Side-chain swaps in a minibinder against a DUF4843 protein

The target is a DUF4843 domain-containing protein from Flavobacteriaceae.

Target sequence: MKDTKYALKFFIGVCTMGMLSLIGCNKDSIEDFQKAYVHIMQNESNIVNVNSNRRDIATYYIYYSTPATSKDLLVNYRIEPGTGLKEGRDYKIITTENPLLFPAGVYQRPIQIRWLEHELDETLDNTIKIILENTNNDDVAVGLPGPAQNQSEFIIKKVNP

Starting binder: SEEEKLLRLYRQALKIFEKAMRIAKARGDKGYALGVLYDLEEQVPEPVAEFLERIRRRLFGKQ

Co-folded model of the target and the binder:
Amino acid sequence: MKDTKYALKFFIGVCTMGMLSLIGCNKDSIEDFQKAYVHIMQNESNIVNVNSNRRDIATYYIYYSTPATSKDLLVNYRIEPGTGLKEGRDYKIITTENPLLFPAGVYQRPIQIRWLEHELDETLDNTIKIILENTNNDDVAVGLPGPAQNQSEFIIKKVNP
Amino acid sequence: SEEEKLLRLYRQALKIFEKAMRIAKARGDKGYALGVLYDLEEQVPEPVAEFLERIRRRLFGKQ
């Protein structure tokens, strides 16, 4: 439960559409885990800060999580800067591969961003998002299991030191 | 009894989660295990789900 008010509103909406999910919560046994998904995180978080004075290439990872033997997977994503960040001034996207290929046996792939030093206007949206869109396998979900589909996007907030 | 059922479900959930942690460690993918916890929390009665939620918050924070 992340937020009682928000979870209650979401719960009511789901219950009116899918009563079978409530019945399933009273099972006598647990099914083995069979879900596959793609997600993005760093240090168990989908939000990180980056100082605006950095001048380096940083690597962020997209993960392919599956209980089965993996097969080739293509992952579509996009990168969206907020209004306060501009490519060539605040960052440069180094990785050009999109969709991103996960060959069989590969469970993570990098997205590289060069950080450029530029003082921020703190009144603007100084974020850049890496957003997972879809894959070429309908059985692979985007984001972690659960209604929030956590880690379907990764938020990097640039901050002035 | 109901208590025996809850304990059985809790032990099953922990066994599945322990396997997920081993896979997560082998792949350097902690989110694998986190995803498994979210799935388990939806499958079990509220007392077991609340306990699994506490484990998730201790190990992964506010994810």
């Amino acid at each position: 439960m992340k937020d009682t008010k928000y979870a209650l509103k979401f719960f009511i909406g789901v219950c009116t559409m899918g009563m079978l999910s409530l019945i399933g919560c009273n099972k006598d046994s647990i099914e083995d885990f069979q879900k596959a998904y793609v997600h993005i995180m760093q240090n168990e978080s989908n939000i990180v800060n980056v100082n605006s004075n950095r001048r380096d290439i940083a690597t962020y990872y997209i993960y392919y999580s599956t209980p089965a033997t993996s097969k080739d997977l293509l992952v579509n994503y996009r990168i969206e800067p907020g209004t306060g960040l501009k490519e060539g001034r605040d960052y440069k996207i180094i990785t050009t591969e999109n969709p991103l290929l996960f060959p069989a046996g590969v469970y993570q792939r990098p997205i590289q961003i060069r950080w450029l030093e530029h003082e921020l206007d703190e009144t603007l949206d100084n974020t850049i998002k890496i957003i997972l869109e879809n894959t070429n396998n309908d059985d692979v979900a985007v984001g972690l299991p659960g209604p929030a589909q956590n880690q379907s996007e990764f938020i990097i907030k640039k901050v002035n030191p | 009894s109901e208590e025996e059922k809850l304990l059985r479900l809790y032990r099953q959930a922990l066994k599945i989660f322990e396997k997920a942690m081993r896979i997560a460690k082998a792949r350097g993918d902690k989110g694998y295990a986190l995803g498994v916890l979210y799935d388990l929390e939806e499958q079990v009665p509220e007392p077991v789900a609340e306990f699994l939620e506490r484990i998730r918050r201790r190990l992964f924070g506010k994810q």

All structures and binding changes here come from computational predictions for each variant, and none is measured.

1. Basically, D29→V pushes predicted binding far downward from the starting design, which remains the current lead. D29 sits in a binder loop, where it hydrogen-bonds to target H39 and S65 and rests against target Y63. Valine's side chain can make neither bond, and the variant cannot be placed reliably on the target. That suggests the aspartate is a polar anchor.

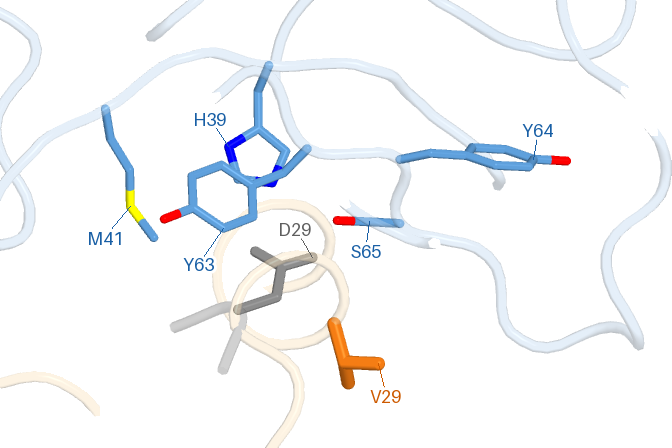
D29→V overlaid on the earlier pose, with the old side chain gray, the new one orange, and target residues including H39, Y63 and S65 blue. Dashes in these pictures mark polar contacts in a single prediction; the text counts only contacts that most of the models share.

2. The Q43→R + Q63→R variant is predicted to associate more readily and becomes the current lead. In helix 2, binder R43 keeps the glutamine's hydrogen bond to the backbone of target E31. At the binder's C-terminus, R63 gives up a bond to the target E44 backbone and only grazes that loop. Elsewhere, binder D39 gains packing against target P145, while binder R8 loses its bond to target D28. These contacts don't clearly explain the improvement.

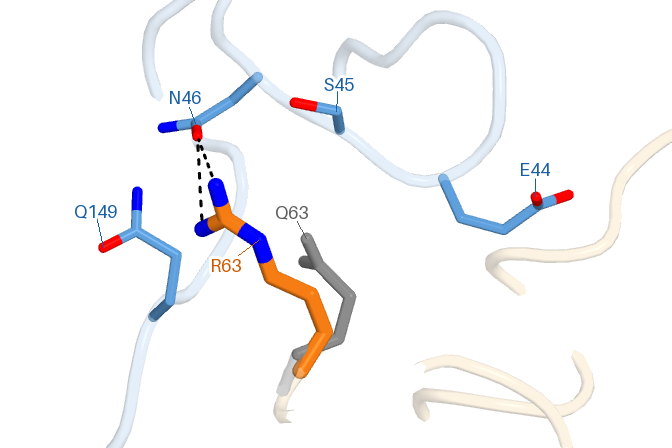
Q63→R near target E44, S45 and N46, with the old binder overlaid on the new pose.

3. The model suggests that L9→I + G35→M + R43→K + V44→L leaves affinity far lower than before. In helix 2, binder M35 reaches target F33, Y37, S65, L144 and P145, but the pose shifts. The binder loses backbone hydrogen bonds from G31 and Y32 to target Y37, and from R27 to target Q108. Binder I9 and L44 still contact target I30, while K43 drops the bond to target E31. The methionine may prop the helix away, though this step doesn't isolate it.

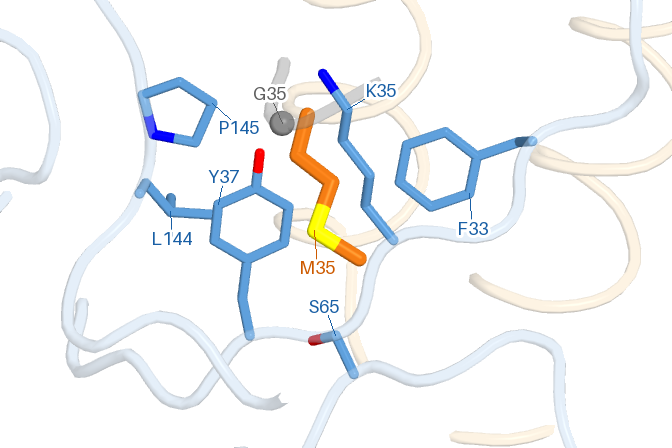
G35→M among target F33, Y37, S65, L144 and P145.

4. Basically, K5→R leaves predicted binding about level, so it isn't kept. Binder K5, in helix 1, forms a salt bridge with target D28 and bonds to the target C25 backbone, whereas R5 only brushes D28. Binder R8 picks up a salt bridge to that same aspartate, which may compensate.

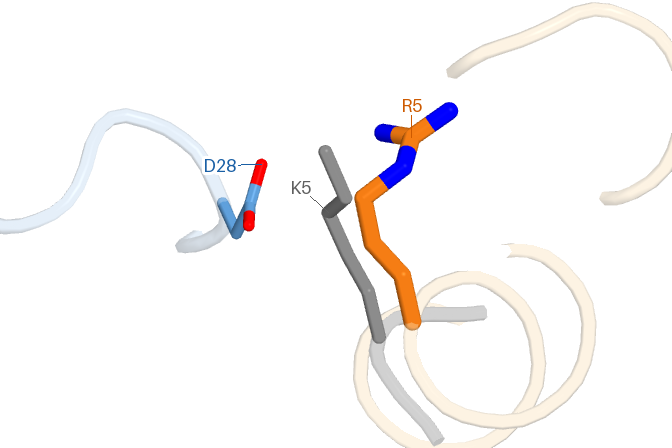
K5→R beside target D28, with the old binder overlaid on the new pose.

5. With G35→W + P45→I, the binder is expected to associate far less readily than the current lead, and no dependable pose emerges. Binder G35 lightly touches target F33, Y37 and P145, and binder P45, in a loop, skims target C25. Tryptophan may be too large for such a close approach, but removing proline could also disturb the loop.

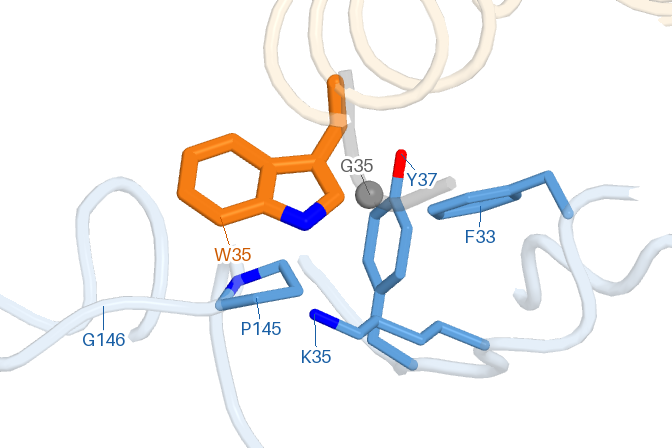
G35→W with target F33, Y37 and P145.

6. The model puts affinity lower after Y32→W. In helix 2, binder Y32 lies against target F33, S65, T66 and P67, and its backbone bonds to target Y37. Tryptophan keeps all of these, so the contacts don't account for the drop. Perhaps the larger ring fits this surface less comfortably.

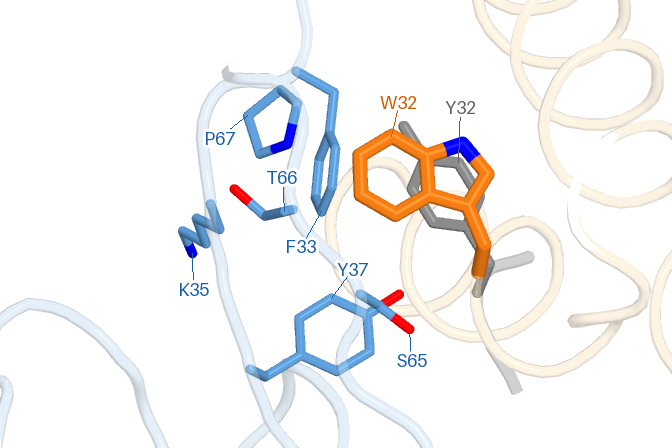
Y32→W with target F33, Y37, S65, T66 and P67.

7. Basically, Y10→T + P45→M sends modelled binding sharply downward. Binder Y10, in helix 1, leans on target F11, while neither new residue holds a lasting contact. The binder shifts, and its Q12 and V44 both stop packing against target I30. The lost aromatic contact and an altered loop are both plausible causes.

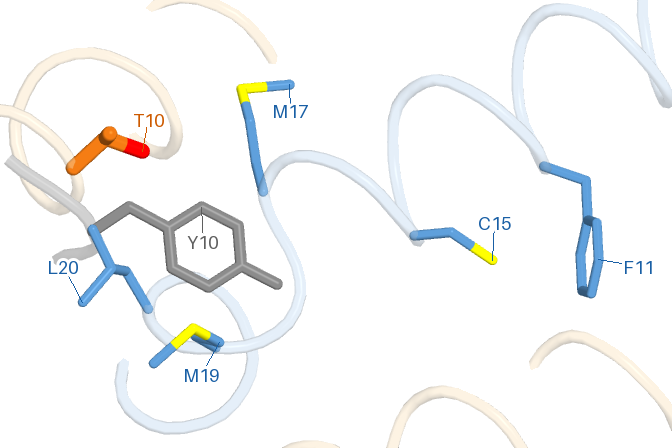
Y10→T near target F11, C15 and M19.

8. The K5→R + L6→V + R11→N + A13→L variant is predicted to associate about as readily as the current lead, which stays. All these swaps lie in helix 1. In a shifted pose, binder R5 bonds to the backbones of target C25 and K27, V6 meets target M19, L22 and I23, and L13 meets target I30. Binder N11 has no stable partner. However, the salt bridge from position 5 disappears, and binder I16 and V44 leave target I30, so gains and losses seem to cancel.

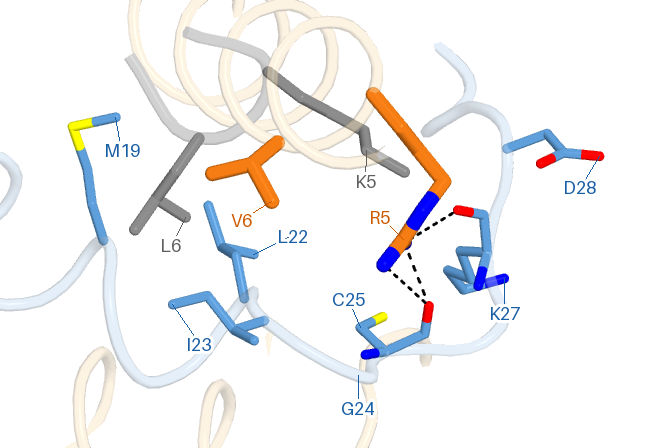
K5→R + L6→V with target M19, L22, I23, C25, K27 and D28.

9. The model suggests that K30→S leaves affinity higher than before, and the swap is carried forward. At the start of helix 2, binder K30 forms a salt bridge with target E44. Serine stays against that glutamate and hydrogen-bonds to it instead. A short side chain has less flexibility to lose on binding, and serine often suits the start of a helix. Either could outweigh the lost charge pair.

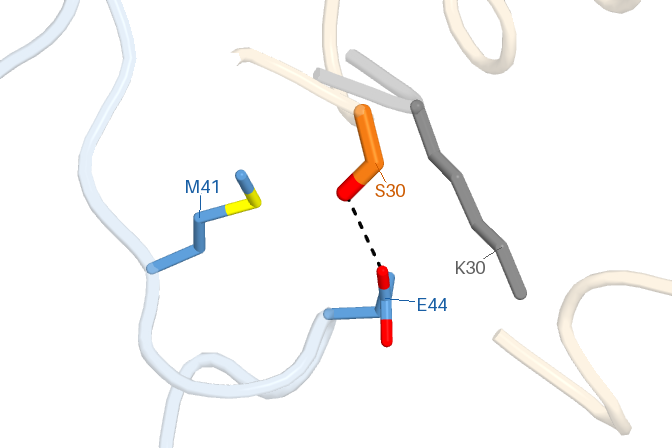
K30→S beside target M41 and E44.

10. Basically, Y32→L + P45→F drives predicted binding a long way down. Binder L32 keeps target F33, S65 and Y37 but no longer reaches T66 or P67. Binder F45, like the proline, makes no consistent contact. As the pose moves, binder G31 loses its bond to target Y37, and binder K5 its salt bridge to target D28. Together with step 6, this hints that tyrosine's size suits position 32, although the proline swap may contribute.

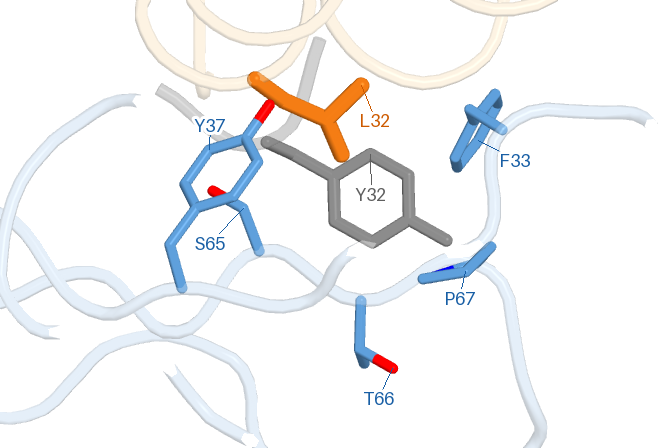
Y32→L with target F33, S65, T66 and P67.

11. The L9→F + V36→A + K62→P + R63→Q variant is computed to associate more readily and becomes the current lead. In helix 1, binder F9 extends leucine's coverage of target S29 and I30 to K27 and D28, as a broad ring can along a loop. Binder A36 still meets target F33, and position 62 remains without a regular partner. The restored binder Q63 bonds to the target E44 backbone and, through its own backbone, to target N150. F9 and Q63 both look helpful, but neither is tested alone.

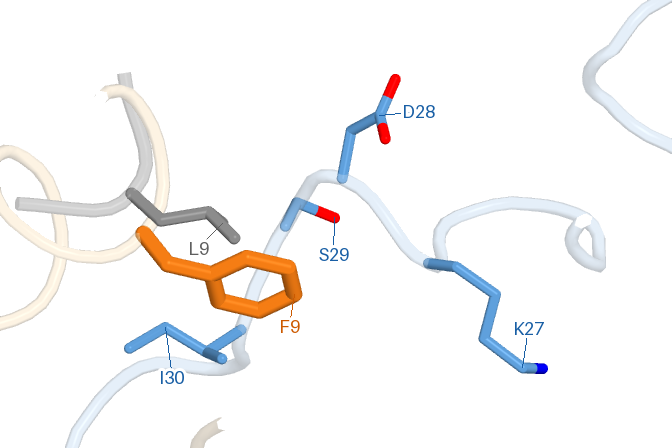
L9→F alongside target K27, D28, S29 and I30.

12. According to the model, Q12→F + A13→I + I16→F + G35→F leaves affinity much lower. Binder F12 cannot make glutamine's hydrogen bond to the target I30 backbone, and F16 loses hold of target I30 and D32. Binder I13 finds target F11, and F35 presses on target F33, K35 and Y37, but the shifted pose takes binder K5 and F9 off target D28. Bulk at position 35 is again a suspect, alongside the helix 1 losses.

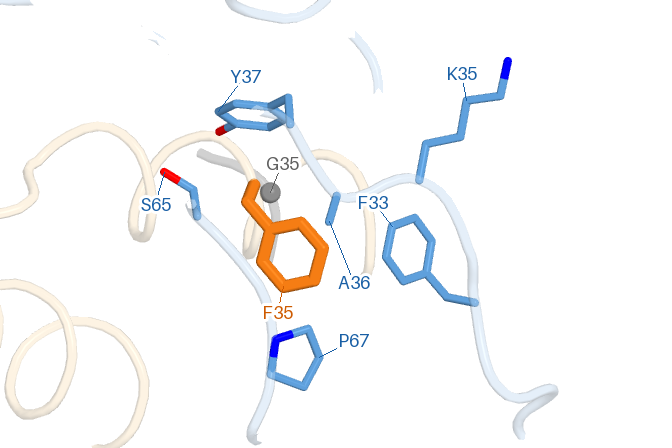
G35→F near target F33, K35 and Y37, with the old binder overlaid on the new pose.

13. Basically, G31→S makes little difference to predicted binding and isn't kept. Early in helix 2, binder S31 retains the backbone bond to target Y37 and adds hydrogen bonds to target H39 and S65. In the shifted pose, binder D29 loses those same partners and turns to target Q108. The serine appears mainly to take over bonds the binder already had.

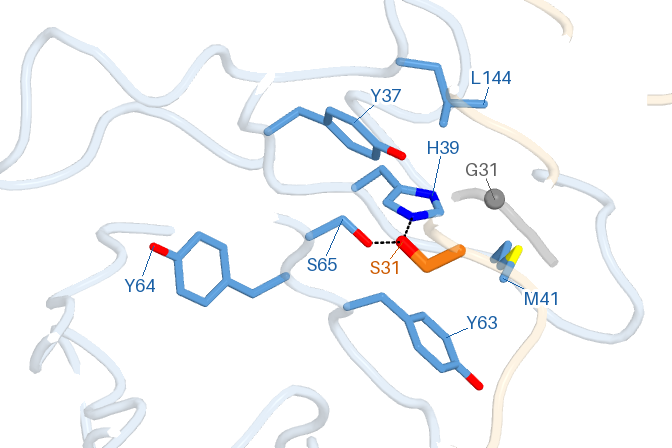
G31→S with target Y37, H39 and S65.

14. With R27→K + L40→P, the binder is predicted to associate far less readily than the current lead, and its placement becomes uncertain. Binder R27, in helix 1, bonds to the target T66 backbone, lies against target Y107 and uses its own backbone to bond to target Q108. Binder L40 only grazes target I30. Lysine lacks arginine's flat bonding group, and proline probably distorts helix 2, so either could be responsible.

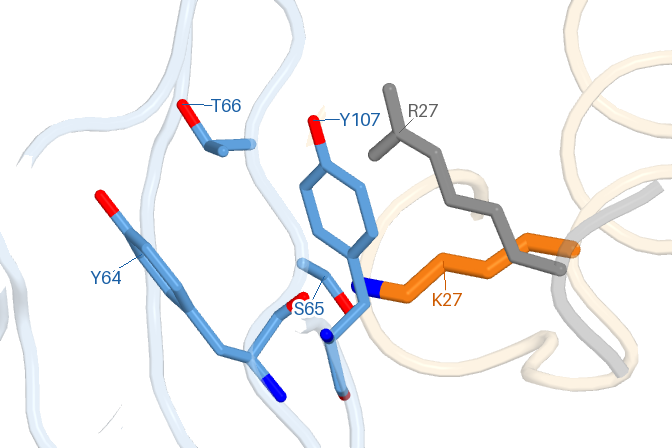
R27→K overlaid on the earlier pose, near target S65, T66 and Y107.

15. The model suggests that Q12→E leaves affinity about where it was, so the current lead stands. Despite a shift in pose, binder E12 in helix 1 retains the packing against target S29 and I30 and the hydrogen bond to the I30 backbone. Shape and hydrogen bonding seem to matter more here than charge.

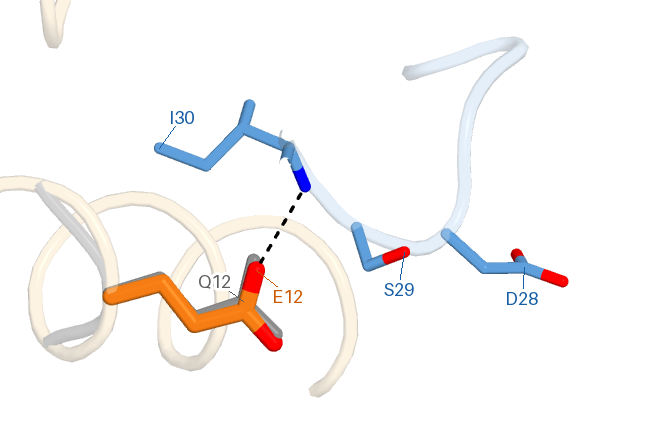
Q12→E beside target D28, S29 and I30, with the old binder overlaid on the new pose.

16. Basically, G28→L + R43→I pushes expected binding steeply downward. Binder L28, in the loop after helix 1, only skims target Y63 and Q108, as glycine does. Binder I43 trades the bond to target E31 for packing against target I30. The pose shifts, and binder R27 loses its backbone bond to target Q108. The loop may need glycine's flexibility, position 43 may need a hydrogen-bonding side chain, or both.

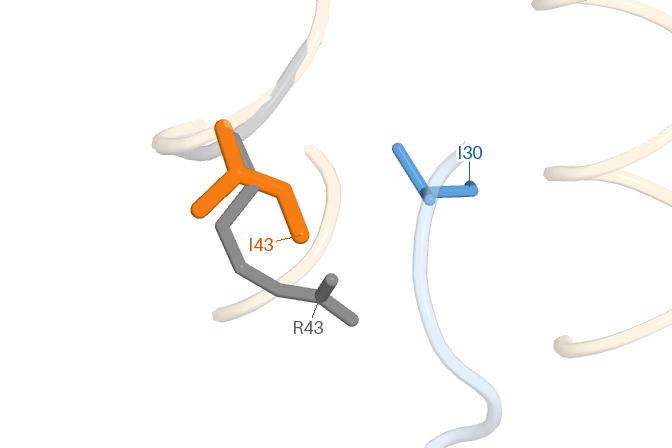
R43→I beside target I30, with the old binder overlaid on the new pose.

The best design overall comes from step 11 and carries L9→F + K30→S + V36→A + Q43→R + K62→P relative to the start. It is predicted to bind far better than the starting design, with a confidently modelled interface.

Final binder: SEEEKLLRFYRQALKIFEKAMRIAKARGDSGYALGALYDLEERVPEPVAEFLERIRRRLFGPQ

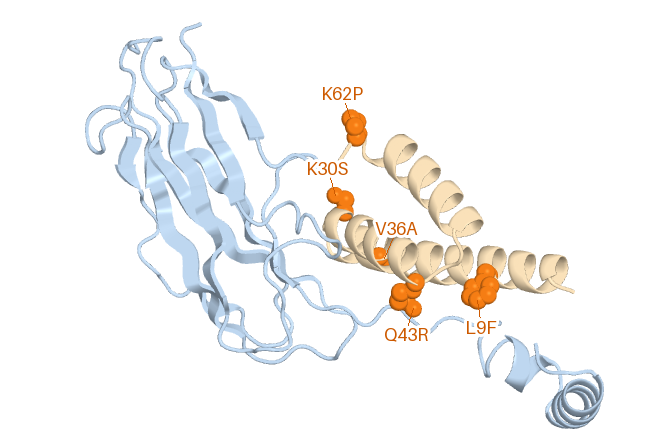
The whole final complex, with the target pale blue, the binder pale orange, and side chains that differ from the start as orange spheres.

The predictions favor a binder that holds helix 2 close to the target, with the backbones of G31 and Y32 bonded to target Y37. Single swaps support aspartate over valine at binder position 29, facing target H39 and S65, serine over lysine at 30, facing target E44, and tyrosine over tryptophan at 32. Binder R27 adds hydrogen bonds nearby. Binder L34 and Y38 cover target L144, and binder D39 pairs with target K35, though these three are never varied.

Along the target loop from K27 to D32, the favored binder offers hydrophobic F9, I16 and V44, hydrogen bonders at 12 and 43, and a positive charge near target D28. Glutamine and glutamate fare alike at binder position 12, as do lysine and arginine at 5.

The predictions argue against bulk at binder G35, replacing binder P45 with a hydrophobic residue, and putting proline into helix 2, although all that evidence comes from combined swaps. Above all, they disfavor extra packing that comes at the cost of the backbone hydrogen bonds to target Y37 and Q108.